# Mutating a helical minibinder against a phosphotransferase IIB subunit

The target was the lactose/cellobiose-specific IIB subunit of a phosphotransferase system from Thermoanaerobacteraceae, and the starting design was a three-helix minibinder of 66 residues. All structures and binding outcomes here were computed, and none was measured.

Target sequence: MKIVTICGMGVGTSVIAKMNVENLLKKLNLDGDVQSCDLGSVTSTNADIYVTTKEIYETLPDSIKSKTIQISNFVVMKEVEEALIPVLKK

Starting design: SKFSPEENEEMKEFLENILDYIDREGLHGRRIRRFKNAIRRLLDLFDSEDADEIDVDDVIDTLASF

In silico complex, binder last:
């Protein structure tokens, strides 16, 4: 399973988003690869699931949106869990 | 909002985990160094007499600003 986090220009958000999603996969005992990308690279990056914030989500092509999960704040692990667990355990 | 003592310790652990993650991933550069220094300043604040005055939203905003 490949998960791509789509972040803006911030290095802090990119680091934390990738770390928190990786830690969630470990907590759930799931195999997966997590990669971060910026908005300019999203159409050239393959993923099973994309993860981003509402603002970025609204700018995505429809083909990417259909595979994208919105999280309100990557820094808050509870929000990462609430958004992703339902999708990861289906 | 303010941290409880348990939430304070959880945030300190989270901040330390970010520093460890950066090192494990081999991340470097000026923006990374500035981010790590901001995290260290937050950790110092959590160890100070002002720890009970720390606003959760301010910490989150600080981390997101880098």
């Amino acid at each position: 399973m490949k998960i791509v986090t789509i972040c803006g220009m911030g290095v802090g958000t990119s680091v934390i988003a990738k770390m928190n999603v990786e830690n969630l996969l470990k907590k759930l005992n799931l195999d997966g690869d997590v990669q971060s990308c910026d908005l300019g690279s999203v159409t050239s990056t393959n993923a099973d699931i994309y993860v981003t914030t509402k603002e970025i989500y609204e700018t995505l092509p429809d083909s990417i949106k259909s595979k994208t999960i919105q999280i309100s704040n990557f820094v808050v692990m509870k929000e990462v869990e609430e958004a992703l667990i339902p999708v990861l355990k289906k | 909002s303010k941290f409880s003592p348990e939430e304070n310790e959880e945030m300190k652990e989270f901040l330390e985990n970010i520093l460890d993650y950066i090192d494990r991933e081999g991340l470097h550069g000026r923006r990374i160094r500035r981010f790590k220094n901001a995290i260290r300043r937050l950790l110092d604040l959590f160890d100070s007499e002002d720890a009970d005055e720390i606003d959760v939203d301010d910490v989150i905003d600080t981390l997101a600003s880098f």

The binder's first helix laid Phe14, Ile18 and Tyr21 across a hydrophobic patch formed by target Val15, Ile16, Met19 and Val75. Tyr21 also hydrogen-bonded to target Lys18 and Glu22, and binder Glu25 formed a salt bridge with that lysine. From the second helix, Arg31 and Ile32 met target Val11, while Phe35 covered target Gly12, Val15 and Ile16. The third helix set Ile60 and Leu63 against target Val75, and the terminal Phe66 made a backbone hydrogen bond with target Val11.

Each mutant was built on, and compared with, the best design so far, called the template. Residues belong to the binder unless labelled as the target's.

1. Glycine in place of Ala64 was predicted to be neutral. This third-helix position only grazed target Thr13 before and after, so the methyl group probably contributed little.

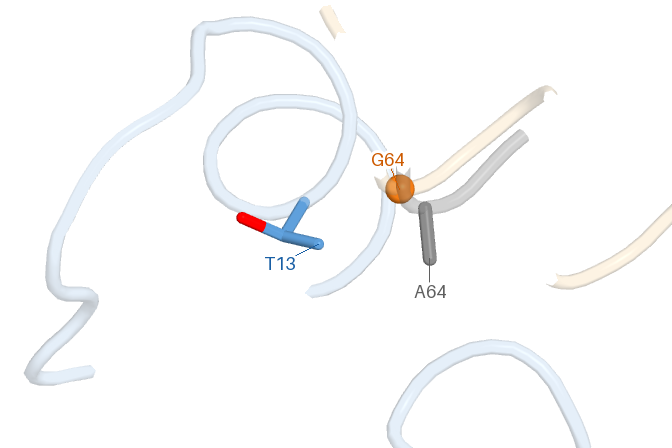
Glycine in place of Ala64 near target Thr13, with the old side chain gray, the new one orange and target residues blue. In every panel, a dashed line is a polar contact in that particular model; some don't hold up in repeat predictions, and the text doesn't count them.

2. With leucine in place of Ile22, glutamine in place of Glu25, tyrosine in place of Phe35 and leucine in place of Phe66, predicted affinity decreased sharply. The mutant could not be placed reliably on the target. Removing the charge that paired with target Lys18, or bringing a hydroxyl to the hydrophobic patch, may have hurt, but neither was tested alone.

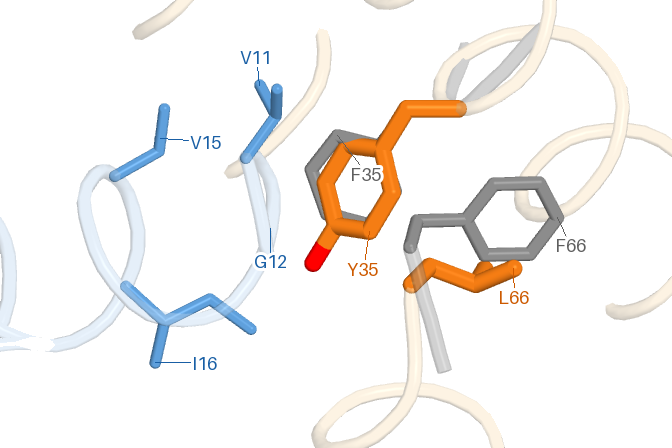
Tyrosine in place of Phe35 and leucine in place of Phe66, with target Val11, Gly12, Val15 and Ile16.

3. Leucine in place of Ile18 left predicted binding essentially unchanged. Both isomers rested against target Ile16 and Met19, suggesting some tolerance of side-chain shape. New contacts from Phe14 to target Ile16 and from Leu27 to target Val15 brought no clear gain.

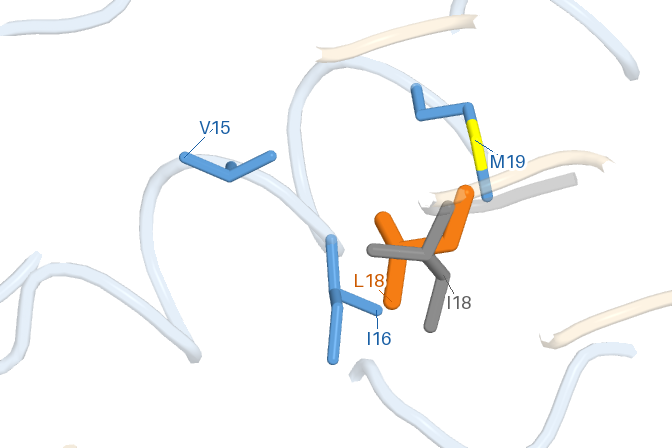
Leucine in place of Ile18, beside target Val15, Ile16 and Met19.

4. Valine in place of Ile60 was predicted to be neutral. Although one carbon smaller, it still reached target Val75 from the third helix.

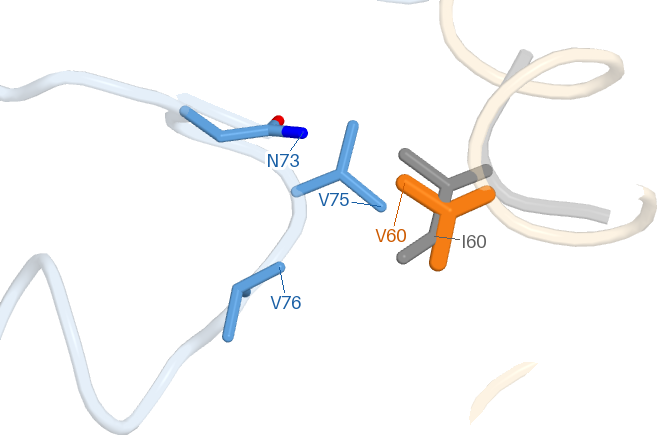
Valine in place of Ile60, with target Asn73, Val75 and Val76.

5. The next mutant combined tryptophan in place of Tyr21, leucine in place of Phe35, isoleucine in place of Ala64 and asparagine in place of Phe66. Predicted binding was greatly reduced, and no dependable bound arrangement emerged. Both aromatic residues covering target Val15 had changed, a plausible but unproven cause.

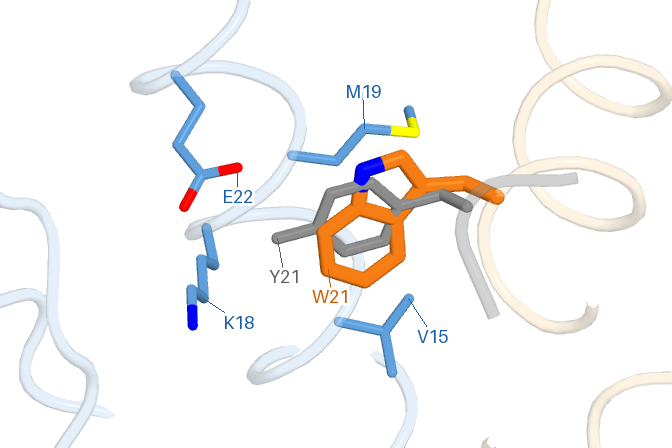
Tryptophan in place of Tyr21, with target Val15, Lys18, Met19 and Glu22.

6. Serine in place of Leu63 was predicted to be deleterious. Leucine had nestled against target Ile16 and Val75, whereas serine made hydrogen bonds to target Thr13 through its backbone. Those bonds, and a new contact between Ile60 and target Asn73, apparently could not repay the lost hydrophobic packing.

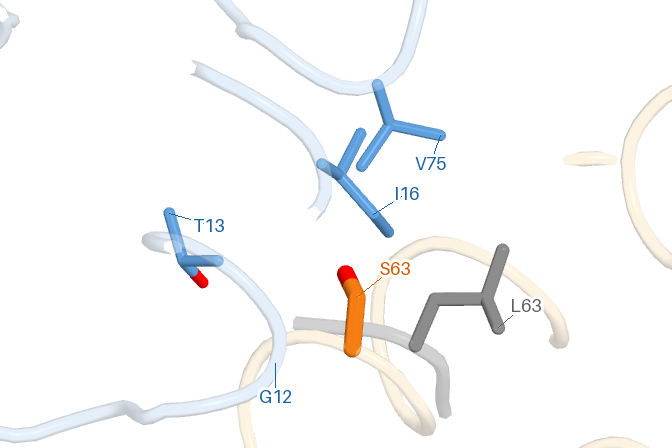
Serine in place of Leu63, with target Gly12, Thr13, Ile16 and Val75.

7. Lysine in place of Phe35, with phenylalanine in place of Ile60, decreased predicted affinity steeply. The binder's position became uncertain. A charge would be expected to suit target Val15 and Ile16 poorly, and a ring might crowd target Val75, but the two effects could not be separated.

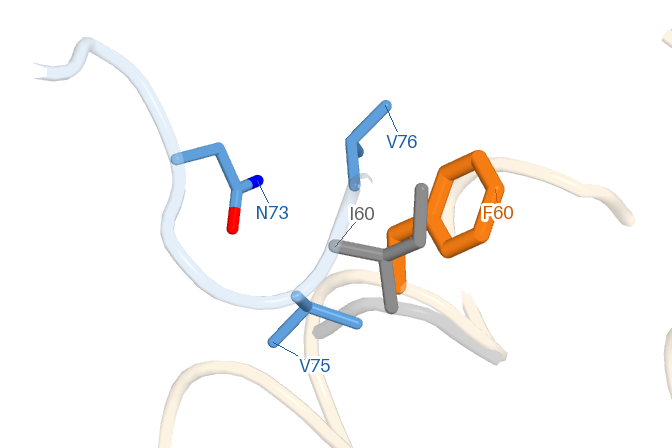
Phenylalanine in place of Ile60, laid onto the template's pose, with target Asn73, Val75 and Val76.

8. Valine in place of Phe14 and tryptophan in place of Tyr21 were together predicted to be strongly deleterious. No trustworthy complex was obtained. Valine may have been too short to span target Met19 and Val75, while tryptophan lacked the hydroxyl suited to target Lys18 and Glu22.

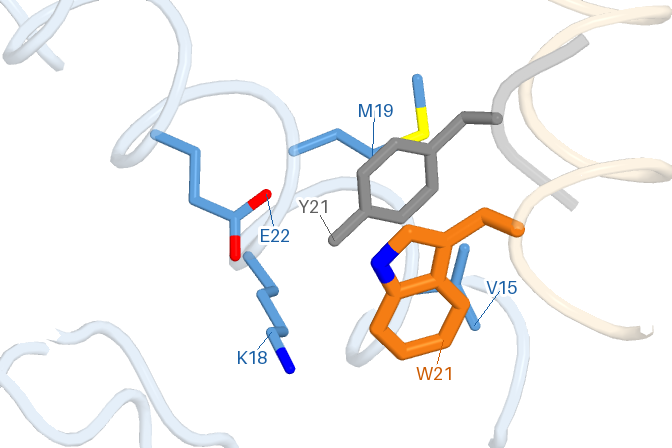
Tryptophan in place of Tyr21, beside target Val15, Lys18, Met19 and Glu22.

9. Tyrosine in place of Phe14 improved predicted binding. The ring stayed against target Met19 and Val75, and the residue gained hydrogen bonds to target Asn20 and the backbone of target Val75. The added hydroxyl seemingly found polar partners at the edge of the patch, outweighing a lost contact between Leu63 and target Ile16. This mutant replaced the starting design as the template.

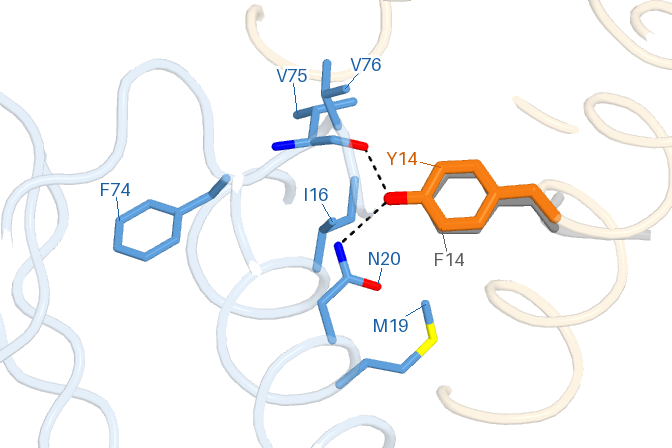
Tyrosine in place of Phe14, with target residues including Met19, Asn20 and Val75.

10. With asparagine in place of Ser4 and glutamine in place of Phe66, predicted affinity increased, and both mutations were carried forward. Position 4 had no lasting contact with the target. Position 66 kept the template's backbone hydrogen bonds to target Val11 and Gly12, which evidently needed no aromatic ring. Elsewhere, Leu27 met target Val15 and Leu63 regained target Ile16, so the benefit may have been indirect.

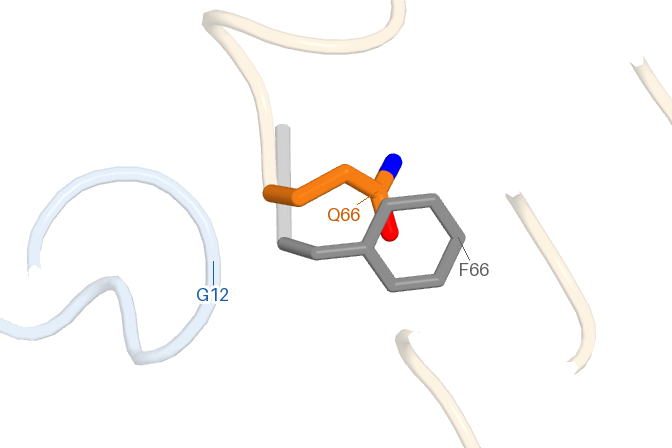
Glutamine in place of Phe66, near target Gly12.

11. Alanine in place of Asp50 and valine in place of Ile54 were predicted to be neutral as a pair, and were not kept. Neither loop position engaged the target, and Ile32 lost its contact with target Val11 at no evident cost.

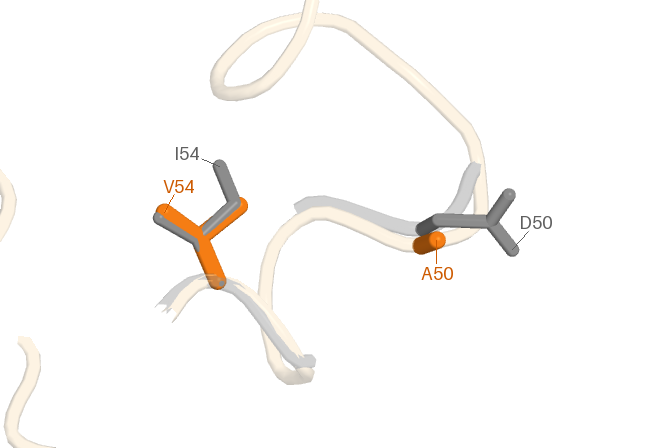
Alanine in place of Asp50 and valine in place of Ile54, with no target residue close enough to draw.

12. Alanine in place of Asp20 left predicted binding about the same. Neither residue had a steady partner on the target, despite sitting next to Tyr21. Ile32 again slipped off target Val11, suggesting that this contact was dispensable.

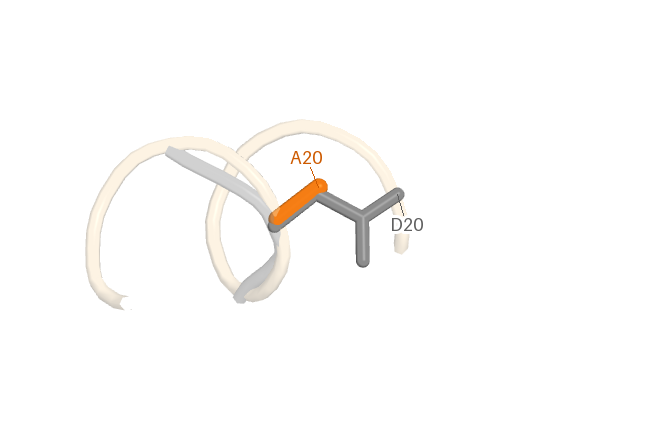
Alanine in place of Asp20, with no target residue near enough to show.

13. Leucine in place of Tyr21 greatly reduced predicted binding. Leucine still touched target Val15 and Met19 but could not hydrogen-bond to target Lys18 and Glu22. The Glu25 salt bridge also disappeared, as did the packing of Tyr14 against target Val75 and of Leu27 against target Val15. Hydrophobic contact alone thus seemed insufficient here, and the tyrosine may also have held its neighbours in position.

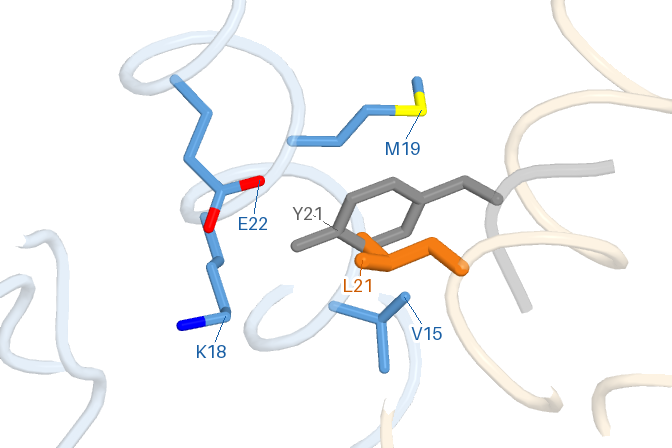
Leucine in place of Tyr21, with target Val15, Lys18, Met19 and Glu22.

14. Tyrosine in place of Arg31, with phenylalanine in place of Ala64, was predicted to be highly deleterious. Position 31 stayed against target Val11 but lost its hydrogen bond to the backbone of target Met9. The new ring at 64 pressed on target Thr13 and Val75, while binder Ile60 lost target Val75 and Val76. The extra bulk may have displaced the third helix, though either mutation could have been responsible.

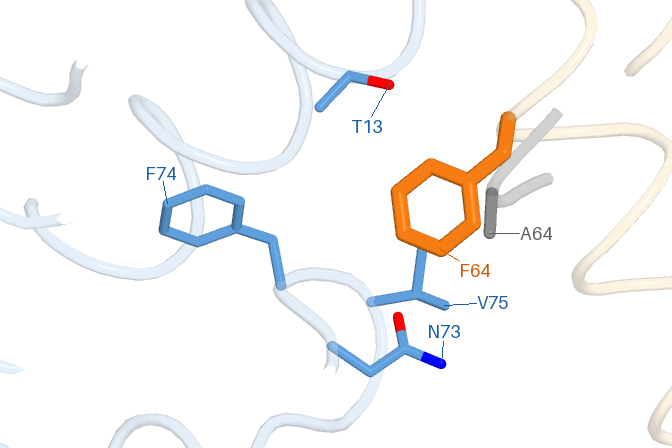
Phenylalanine in place of Ala64, with target Thr13, Asn73, Phe74 and Val75.

15. Another mutant carried isoleucine in place of Tyr21, aspartate in place of Glu25, methionine in place of Leu27 and valine in place of Arg31. Its predicted affinity decreased sharply. Aspartate preserved the salt bridge and methionine still reached target Val15, but the hydrogen bonds from positions 21 and 31 were gone, and Tyr14 let go of target Val75. Judging from mutant 13, losing Tyr21 could explain much of the drop.

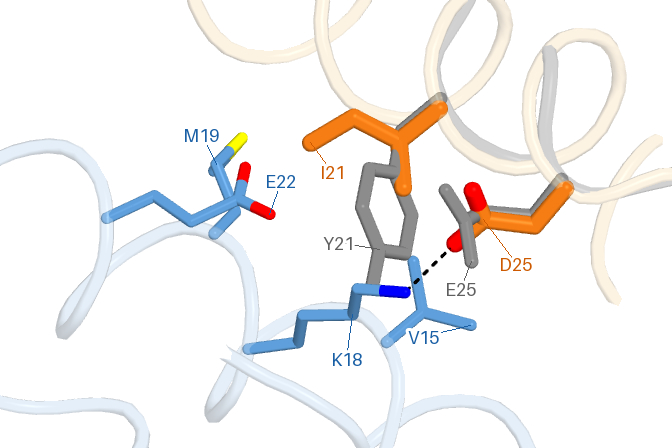
Isoleucine in place of Tyr21 and aspartate in place of Glu25, with the old binder laid onto the new pose beside target Val15, Lys18, Met19 and Glu22.

16. Methionine in place of Phe3 was predicted to be neutral. This loop position near the N-terminus made no persistent contact with the target in either form.

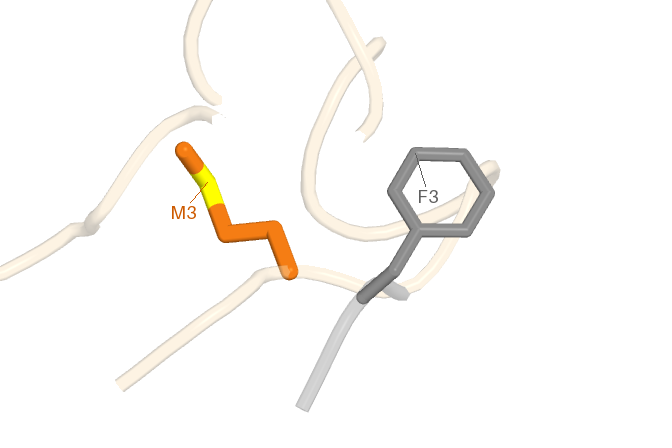
Methionine in place of Phe3, with the old binder laid onto the new pose and no target residue within drawing range.

17. Glutamate in place of Asp23, threonine in place of Ala38, leucine in place of Phe46 and lysine in place of Val56 together improved predicted binding, and all four were kept. None of these helical positions steadily touched the target before or after, so the contacts did not explain the gain.

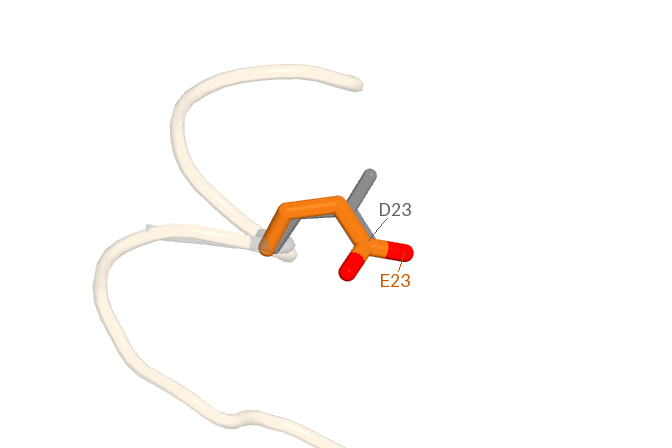
Glutamate in place of Asp23, with no target residue close enough to draw.

Mutant 17 was the best design overall, with predicted binding greatly improved over the start. It had accumulated Asn4, Tyr14, Glu23, Thr38, Leu46, Lys56 and Gln66.

Final design: SKFNPEENEEMKEYLENILDYIEREGLHGRRIRRFKNTIRRLLDLLDSEDADEIDKDDVIDTLASQ

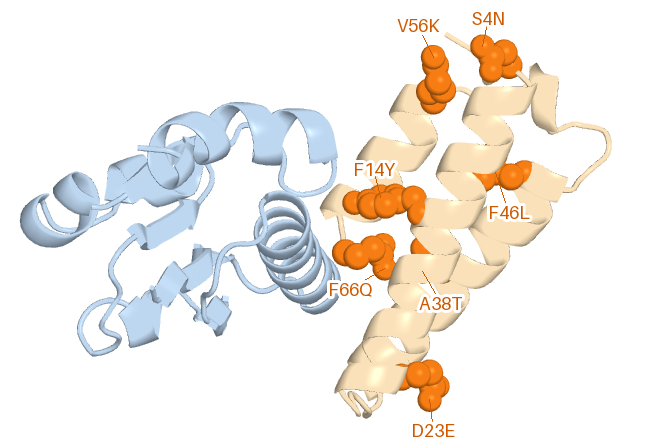
The final complex, with the target pale blue, the binder pale orange and side chains that differ from the start as orange spheres.

Against this target, the predictions favor covering the hydrophobic patch while satisfying the polar groups around it. Two tyrosines did both jobs: Tyr21 bonded to target Lys18 and Glu22, and Tyr14 to target Asn20 and the target's Val75 backbone. For the patch itself, they favor leucine at 63 and accept isoleucine or leucine at 18 and isoleucine or valine at 60. Position 66 bonded through its backbone and accommodated glutamine.

The predictions argue most directly against an aliphatic residue at 21 and a small polar one at 63. They also lean toward keeping Phe35, Arg31, an acidic residue at 25 and a small one at 64, although departures from these were tried only alongside other mutations.